A nanobody against an archaeal MoaD/ThiS family protein

We began with a 121-residue nanobody modelled against a MoaD/ThiS family protein from a Desulfurococcaceae archaeon. No one made or assayed these binders, so every structure and binding effect here is a prediction.

Target: MRVLVKPYSVFRDRLGDEVILEFNENKVMVRDILLRLRVLYDINSTGVKPIVIVGNEIVSEDYIVEGDLVVLYLVPPFSGG

Starting nanobody: QVQLQESGGGLVQAGGSLRLSCAASRSLDNAFLLNWYRQPPGMQRELVATIPSFGGANYADSVKGRFTISRDRARNTVYLQMNSLKPEDTGVYYCNAKFYDYETGGTYNYWGQGTQVTVSS

Modelled complex:
């Protein structure tokens, strides 16, 4: 499974425009995606807890994503507008 | 609690235009996502357009260039301008607002009752 991560605001300072994560599984929990981002891109150093959006839904860390390619938005808790 | 009520649906000839309105009982200024969905006859509900708080409007490929989502903050209203309508655009159109509570991490999800759009050839 591939997860295309699209960061916003402070998370762009860590990830740039976007990153692709690869998982051997075809079902992955959001918590495991966030752990990978923390380890690979140090997103916890922002001091900001991300809001995660998949399929136009705000999802929790317990949410399970599945499929071949999943788009995930990584958004700070404060509004950009 | 937020109450959402859609209006502006109806019967229109192919190539025509309609403007849907979604009136909210309270301010939508803090909505995290403002959406229009549609459900074609015998099909699953699908996302048509969205206004995220963190970026610009987005559209399904099938409506890109023909539909425009907008909002009037003073009237607590979300609009869907639908131009160059096709028979494939026939369905029930639903307004949706999603809120995020930054203190609890919880989400609140509000739906309207829907408005019928029928596009004849």
């Amino acid at each position: 499974m591939r997860v295309l991560v699209k960061p916003y605001s402070v998370f762009r300072d860590r990830l740039g425009d976007e990153v692709i994560l690869e998982f051997n599984e075809n079902k992955v929990m959001v918590r495991d995606i966030l752990l990978r981002l923390r380890v690979l891109y140090d997103i916890n150093s922002t001091g900001v807890k991300p809001i995660v959006i998949v399929g136009n839904e705000i999802v929790s860390e317990d949410y399970i994503v599945e499929g071949d390619l999943v788009v995930l938005y990584l958004v700070p808790p404060f509004s950009g507008g | 609690q937020v109450q959402l009520q859609e209006s502006g649906g109806g019967l229109v000839q192919a190539g025509g235009s309609l403007r849907l309105s979604c009136a909210a009982s309270r301010s939508l200024d803090n909505a995290f996502l403002l959406n229009w969905y549609r459900q074609p006859p015998g099909m699953q509900r699908e996302l048509v357009a969205t206004i995220p708080s963190f970026g610009g409007a987005n559209y399904a490929d099938s409506v890109k260039g023909r539909f425009t989502i907008s909002r009037d903050r003073a009237r607590n209203t979300v609009y869907l301008q639908m131009n160059s309508l096709k028979p494939e655009d026939t369905g029930v159109y639903y307004c949706n607002a999603k809120f995020y509570d930054y203190e609890t991490g919880g989400t609140y999800n509000y739906w309207g009752q829907g408005t019928q759009v029928t596009v004849s050839s």

Numbering runs sequentially along each chain, not by an antibody scheme. The nanobody sat across the target's strand residues I51, I53 and V75 and the neighbouring loops. Its F32 in CDR1, F54 in CDR2, and Y100, Y102 and T107 in CDR3 covered a largely hydrophobic surface. Its L33 and N35, with framework residues Y37 and L47, surrounded target N56, while its K98 formed a salt bridge with target E57. This design was the first parent sequence, the best so far against which each mutant was compared. All swaps were in the binder.

1. The first mutant, S53→N/Y102→E, had weaker predicted binding. In the parent sequence, S53 in CDR2 only grazed target S79 and G80, whereas Y102 lay against target I51, P77 and F78 and hydrogen-bonded to the P77 backbone. The mutant could not be placed reliably. Putting a charge on that nonpolar surface may have been costly, but the swaps were not separated.

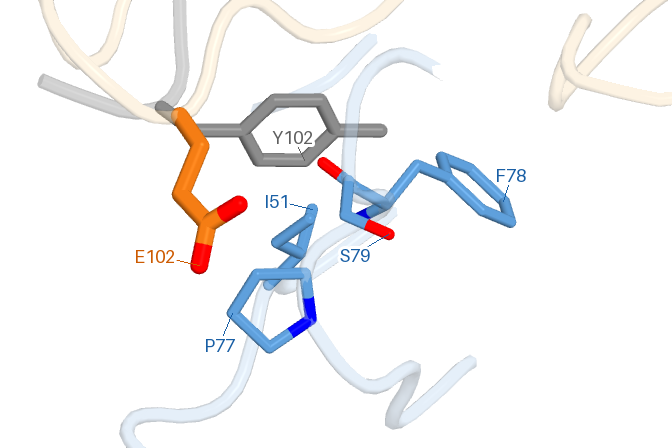
The Y102→E swap near target I51, P77, F78 and S79, with the old side chain gray, the new one orange and the target's residues blue. Only one of the repeated predictions is pictured each time, with dashes for its possible hydrogen bonds; the text goes by what most predictions agree on, which may be fewer bonds.

2. With K98→R, predicted binding was weaker. The CDR3 lysine had paired with target E57, and arginine kept the positive charge, yet no dependable binding arrangement emerged. Charge alone was apparently not enough; the broad, flat tip of arginine may have fitted less well.

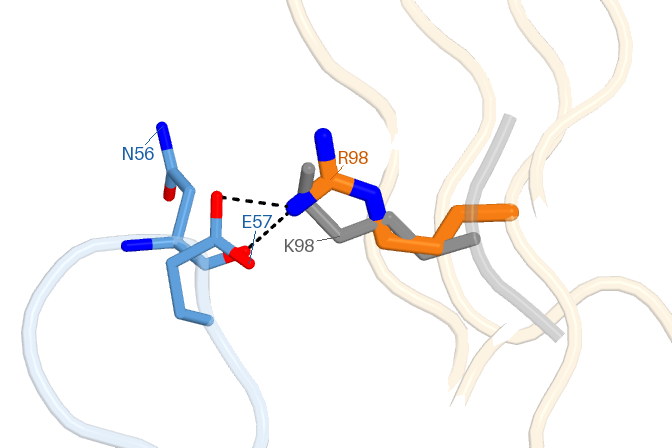
The K98→R swap beside target N56 and E57.

3. L33→K/Y100→M weakened predicted binding. Binder L33 had rested against target N56, and Y100 against target I51 and I58. The mutant's position was too uncertain to read new contacts. Either a charge in a packed spot or the loss of a rigid ring could have been responsible.

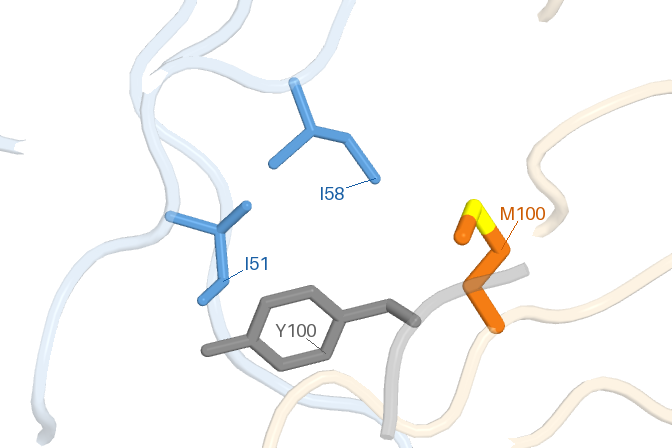
The Y100→M swap beside target I51 and I58.

4. Predicted binding was weaker for S53→G. The serine had made only glancing contact with target S79 and G80, so the contacts did not explain why the glycine mutant lacked a well-defined placement. Glycine may have made CDR2 too flexible.

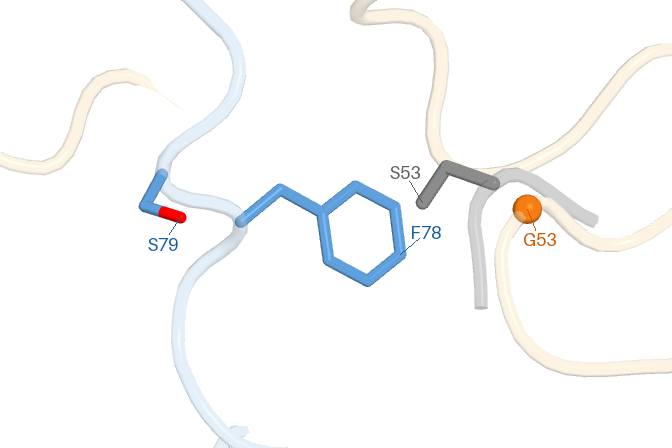
The S53→G swap near target F78 and S79.

5. F32→M/S53→Y gave weaker predicted binding. Binder F32 had spanned target I51, I53, I58 and V75, while S53 sat at the rim. The model offered no trustworthy complex. Methionine is hydrophobic but lacks a ring's broad face, and tyrosine added considerable bulk at the edge, so either swap could have hurt.

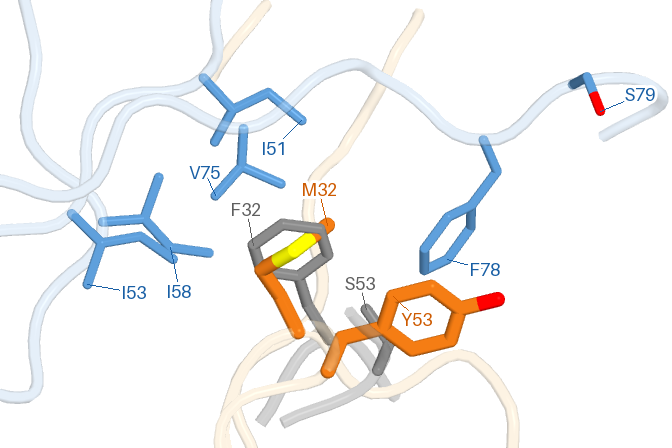
The F32→M and S53→Y swaps with target I51, I53, I58, V75, F78 and S79.

6. For F54→Y, predicted binding was weaker. The CDR2 phenylalanine had nestled against target Y8, I53 and V75, and with just a hydroxyl added, the binder's placement became uncertain. That patch may have had neither room nor a polar partner for the extra group.

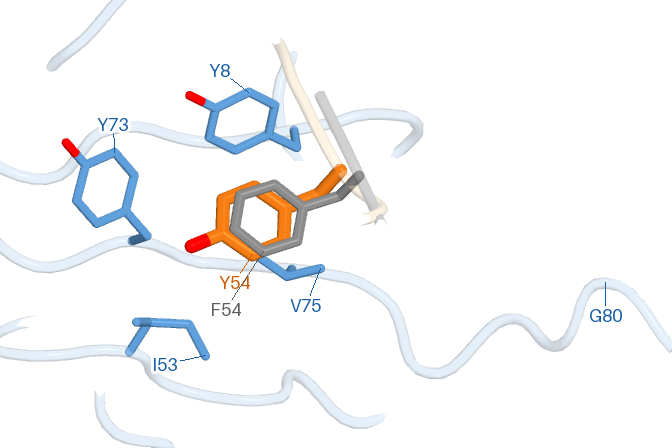
The F54→Y swap among target Y8, I53, Y73, V75 and G80.

7. N35→S/S53→Q came out with weaker predicted binding. Binder N35 had hydrogen-bonded to target N56, and S53 had merely brushed the target's tail. No reliable new contacts could be assigned. Serine may have been too short to reach N56, though every mutant that had replaced S53 so far had also fared worse.

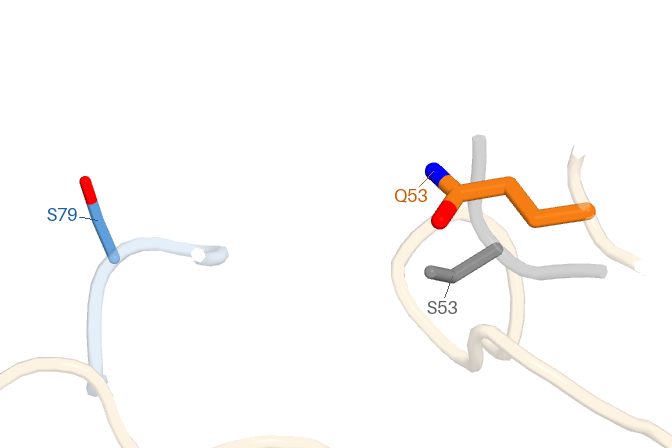
The S53→Q swap near target S79.

8. With T107→S, predicted binding was stronger. Both the old and new CDR3 side chains lay against target I58, and elsewhere binder F32 lost touch with target I53, so the contacts did not account for the gain. Dropping a methyl group may have let the loop settle more easily. This mutant became the parent sequence.

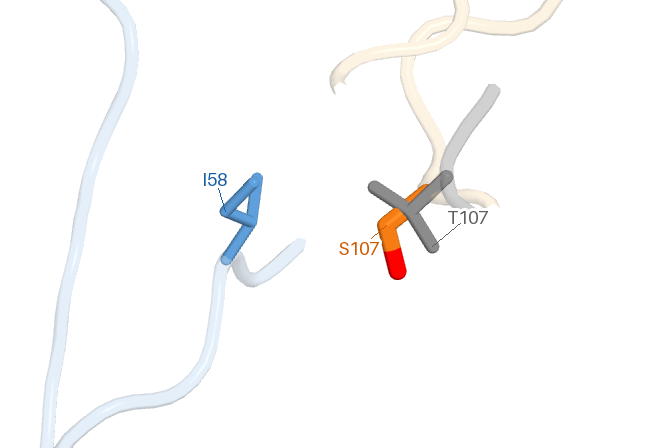
The T107→S swap beside target I58.

9. F32→Y/Y108→E made predicted binding much stronger. In the parent sequence, F32 touched target I51, I58 and P77. Y32 covered target I51, I53, I58, V75 and F78, and hydrogen-bonded to the backbone of P76 and F78. Tyrosine seemed well suited here, with a ring for the hydrophobic surface and a hydroxyl for the backbone beside it. CDR3 position 108 had no lasting target contact before or after. Elsewhere, binder N30 met target F78, G105 formed a backbone hydrogen bond with target S60, and S107 traded its packing on target I58 for a hydrogen bond to E57. The contacts pointed toward Y32, but neither swap was tried alone. Both were carried forward, with S107, in the new parent sequence.

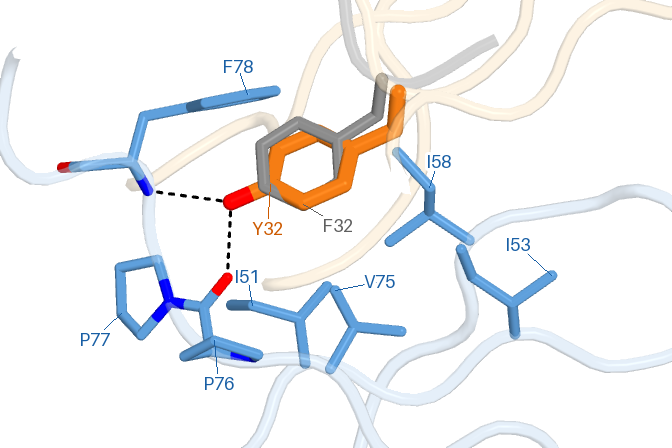
The F32→Y swap with target I51, I53, I58, V75, P76, P77 and F78.

10. Predicted binding was much weaker for N35→D/G105→L. The binder's N35 had hydrogen-bonded to target N56, and its G105 backbone to that of target S60. The mutant found no convincing place on the target. Aspartate brought a negative charge and no side-chain donor, while leucine restricted the CDR3 backbone; either could have disturbed those bonds.

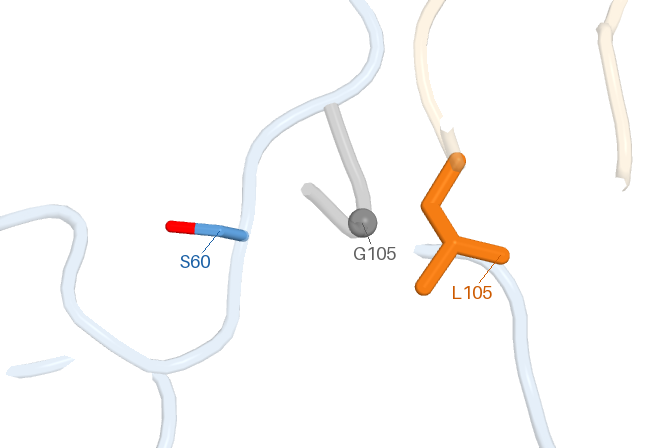
The G105→L swap beside target S60.

11. L33→T left predicted binding much weaker. Threonine kept leucine's contact with target N56 and even hydrogen-bonded to its backbone, but the binder shifted. Binder Y32 gained contacts with target E57 and I58 while leaving I51 and V75, and binder N30 left target F78. Leucine's nonpolar bulk probably helped seat CDR1, and new polar contacts did not appear to repay the lost packing.

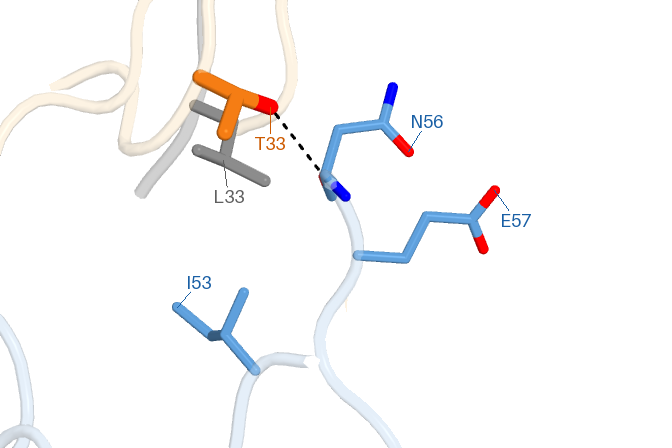
The L33→T swap near target I53, N56 and E57.

12. The mutant Y32→L/S53→G had weaker predicted binding. Of the tyrosine's partners, leucine retained only target I58 and F78, and it had no hydroxyl for the backbone bonds. Binder S53, which by now rested on target F78, gave way to a glycine that just skimmed S79 and G80. Binder Y100 also came off target I58, and S107 lost its bond to target E57 and its backbone pairing with I58. Both swaps reduced contact, so neither could be singled out.

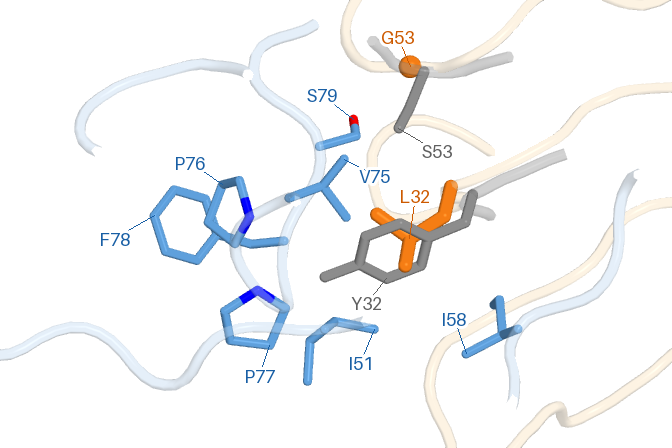
The Y32→L and S53→G swaps with target I51, I58, V75, P76, P77, F78 and S79.

13. With N30→G, predicted binding was much weaker. The CDR1 asparagine had leaned on target F78, and glycine made no persistent contact. The binder moved, bringing its F54 and Y100 onto F78, while Y32 lost target I51, V75 and the bond to the P76 backbone. N30 may therefore have helped hold the loop that presented Y32.

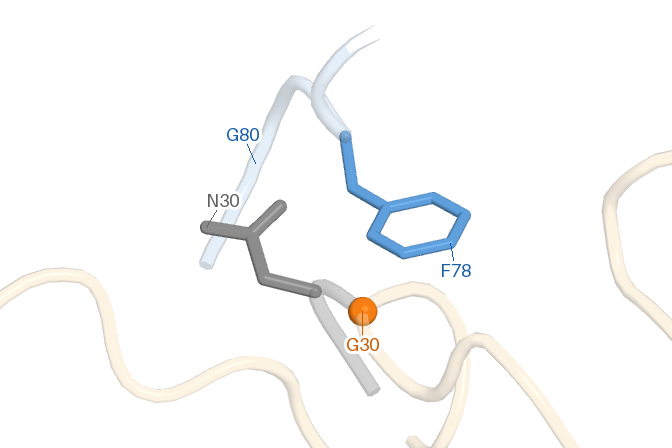
The N30→G swap near target F78 and G80.

14. N35→P/Y100→P produced much weaker predicted binding. Binder P35 still touched target N56 but no longer hydrogen-bonded to it. P100 kept target I51 and I58 but lost K49, which the tyrosine had reached, and binder S107 lost its backbone pairing with I58. Proline is rigid and lacks a backbone NH, so either swap may have distorted the binder.

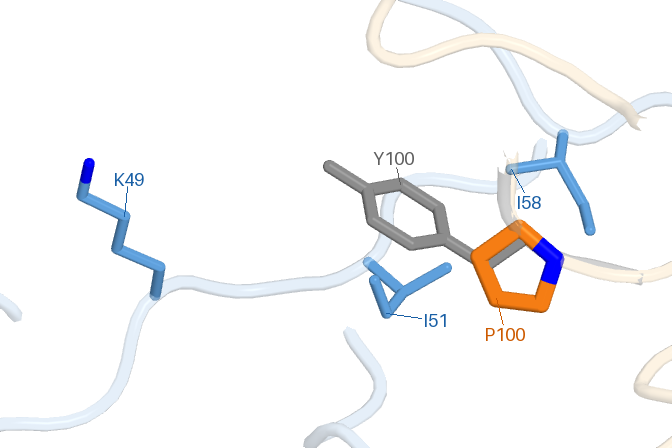
The Y100→P swap beside target K49, I51 and I58.

15. For K98→L, predicted binding was much weaker. Lysine had lain along target N56 and E57 and formed the salt bridge; leucine touched target I53 and N56 but could not pair with the acid. Binder L33 moved from target N56 to I53 and Y73, and N35 lost its bond to N56. Together with the arginine result, this suggested that the site favored both lysine's charge and its slender shape.

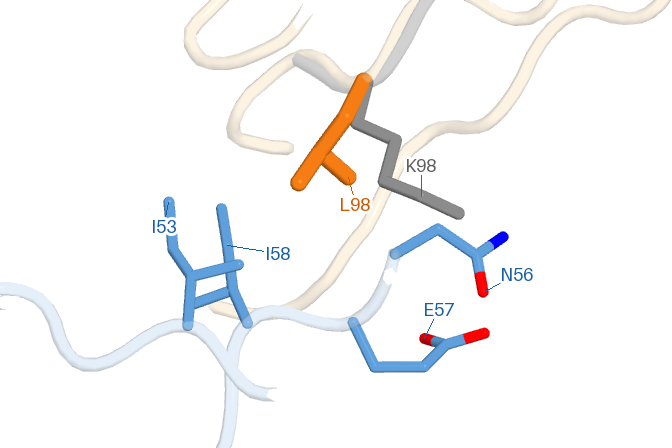
The K98→L swap near target I53, N56, E57 and I58, with the old binder laid onto the new pose.

16. F54→W resulted in much weaker predicted binding. Phenylalanine had fitted against target Y8, I53, Y73 and V75, whereas the tryptophan mutant had no dependable placement. Like tyrosine, tryptophan is larger and carries a polar group, which suggested a snug site preferring a plain, nonpolar ring.

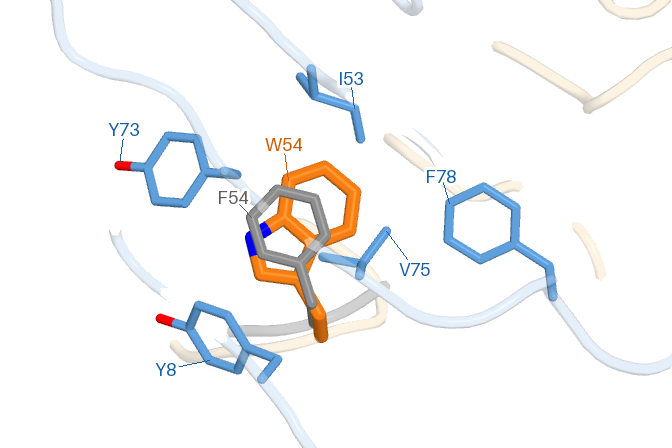
The F54→W swap among target Y8, I53, Y73, V75 and F78.

17. Predicted binding was much weaker with Y32→I/T104→K. Isoleucine reached only target I51 and I58 and made none of the tyrosine's hydrogen bonds. In CDR3, T104 had scarcely met target S60, and lysine found no stable partner. Binder G105 and S107 also lost hydrogen bonds to target S60, E57 and I58. The reduced coverage at position 32 was a plausible cause, though the lysine may have contributed.

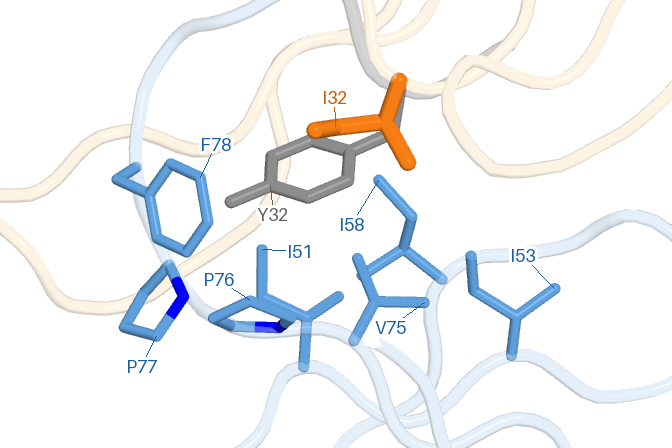
The Y32→I swap with target I51, I53, I58, V75, P76, P77 and F78.

18. A31→W/Y32→M had much weaker predicted binding. In CDR1, alanine had grazed target F78, and tryptophan merely grazed G81. Methionine kept only target I53 and I58. The binder shifted, and although its R73 gained a bond to the target's G81 backbone, its N35 and T50 lost theirs to target N56. Added bulk and the missing tyrosine could each have unseated the loop.

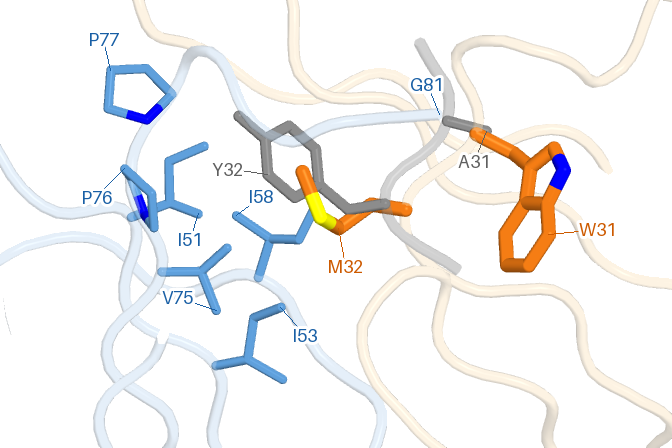
The Y32→M and A31→W swaps with target I51, I53, I58, V75, P76, P77 and G81.

19. With A31→W/Y102→V, predicted binding was much weaker. Position 31 only brushed target F78 before and after. Y102 by now hardly touched target P77, and valine made similarly faint contact with P77 and F78. Yet binder N30 left F78, and N35 and T50 again lost their bonds to target N56. Both W31 mutants shared those losses, hinting that tryptophan disturbed CDR1, but it was never tried alone.

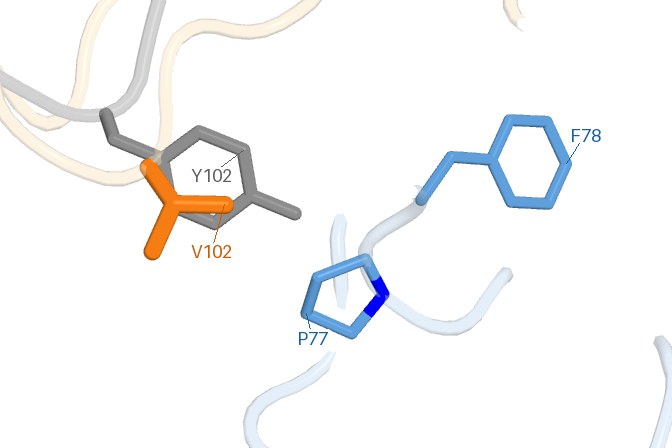
The Y102→V swap near target P77 and F78, with the old binder laid onto the new pose.

The best design overall was the ninth mutant, carrying F32→Y/T107→S/Y108→E. Its predicted binding was much stronger than that of the starting nanobody, with moderate confidence in the modelled interface.

Final nanobody: QVQLQESGGGLVQAGGSLRLSCAASRSLDNAYLLNWYRQPPGMQRELVATIPSFGGANYADSVKGRFTISRDRARNTVYLQMNSLKPEDTGVYYCNAKFYDYETGGSENYWGQGTQVTVSS

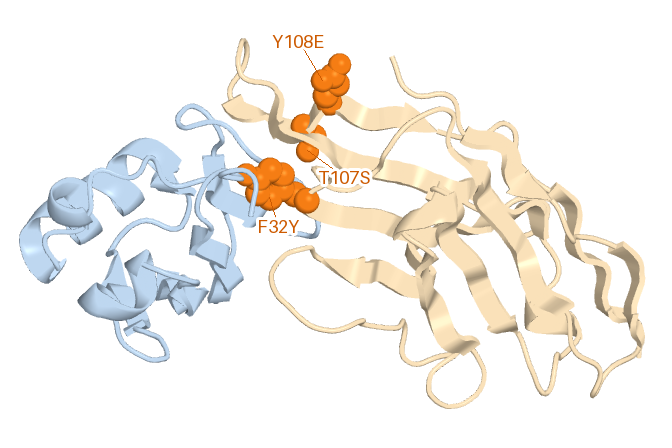
The whole final complex, with the target pale blue, the binder pale orange and the side chains that differ from the start as orange spheres.

What did this target want from a binder? The predictions favored aromatic rings over its hydrophobic surface. Tyrosine at binder position 32 covered target I51, I53, I58, V75 and F78 while bonding to the nearby backbone. Phenylalanine at 54 fitted target Y8, I53, Y73 and V75, and tyrosine at 100 lay over target K49, I51 and I58.

They also favored specific partners for the polar loop: lysine at binder position 98 for target E57, and hydrogen-bonding N35, Y37 and T50 around target N56, flanked by binder L33 and L47. At the edges, binder N30 and S53 supported target F78, while small residues, G105 and S107, bonded to target S60, E57 and I58.

The predictions argued against a larger ring at binder position 54, arginine or leucine at 98, threonine at 33, and glycine at 30 or 53. Less directly, since these came in paired swaps, they disfavored aliphatic residues at 32, tryptophan at 31, and replacing N35 or Y100. New contacts elsewhere did not make up for disturbing the core.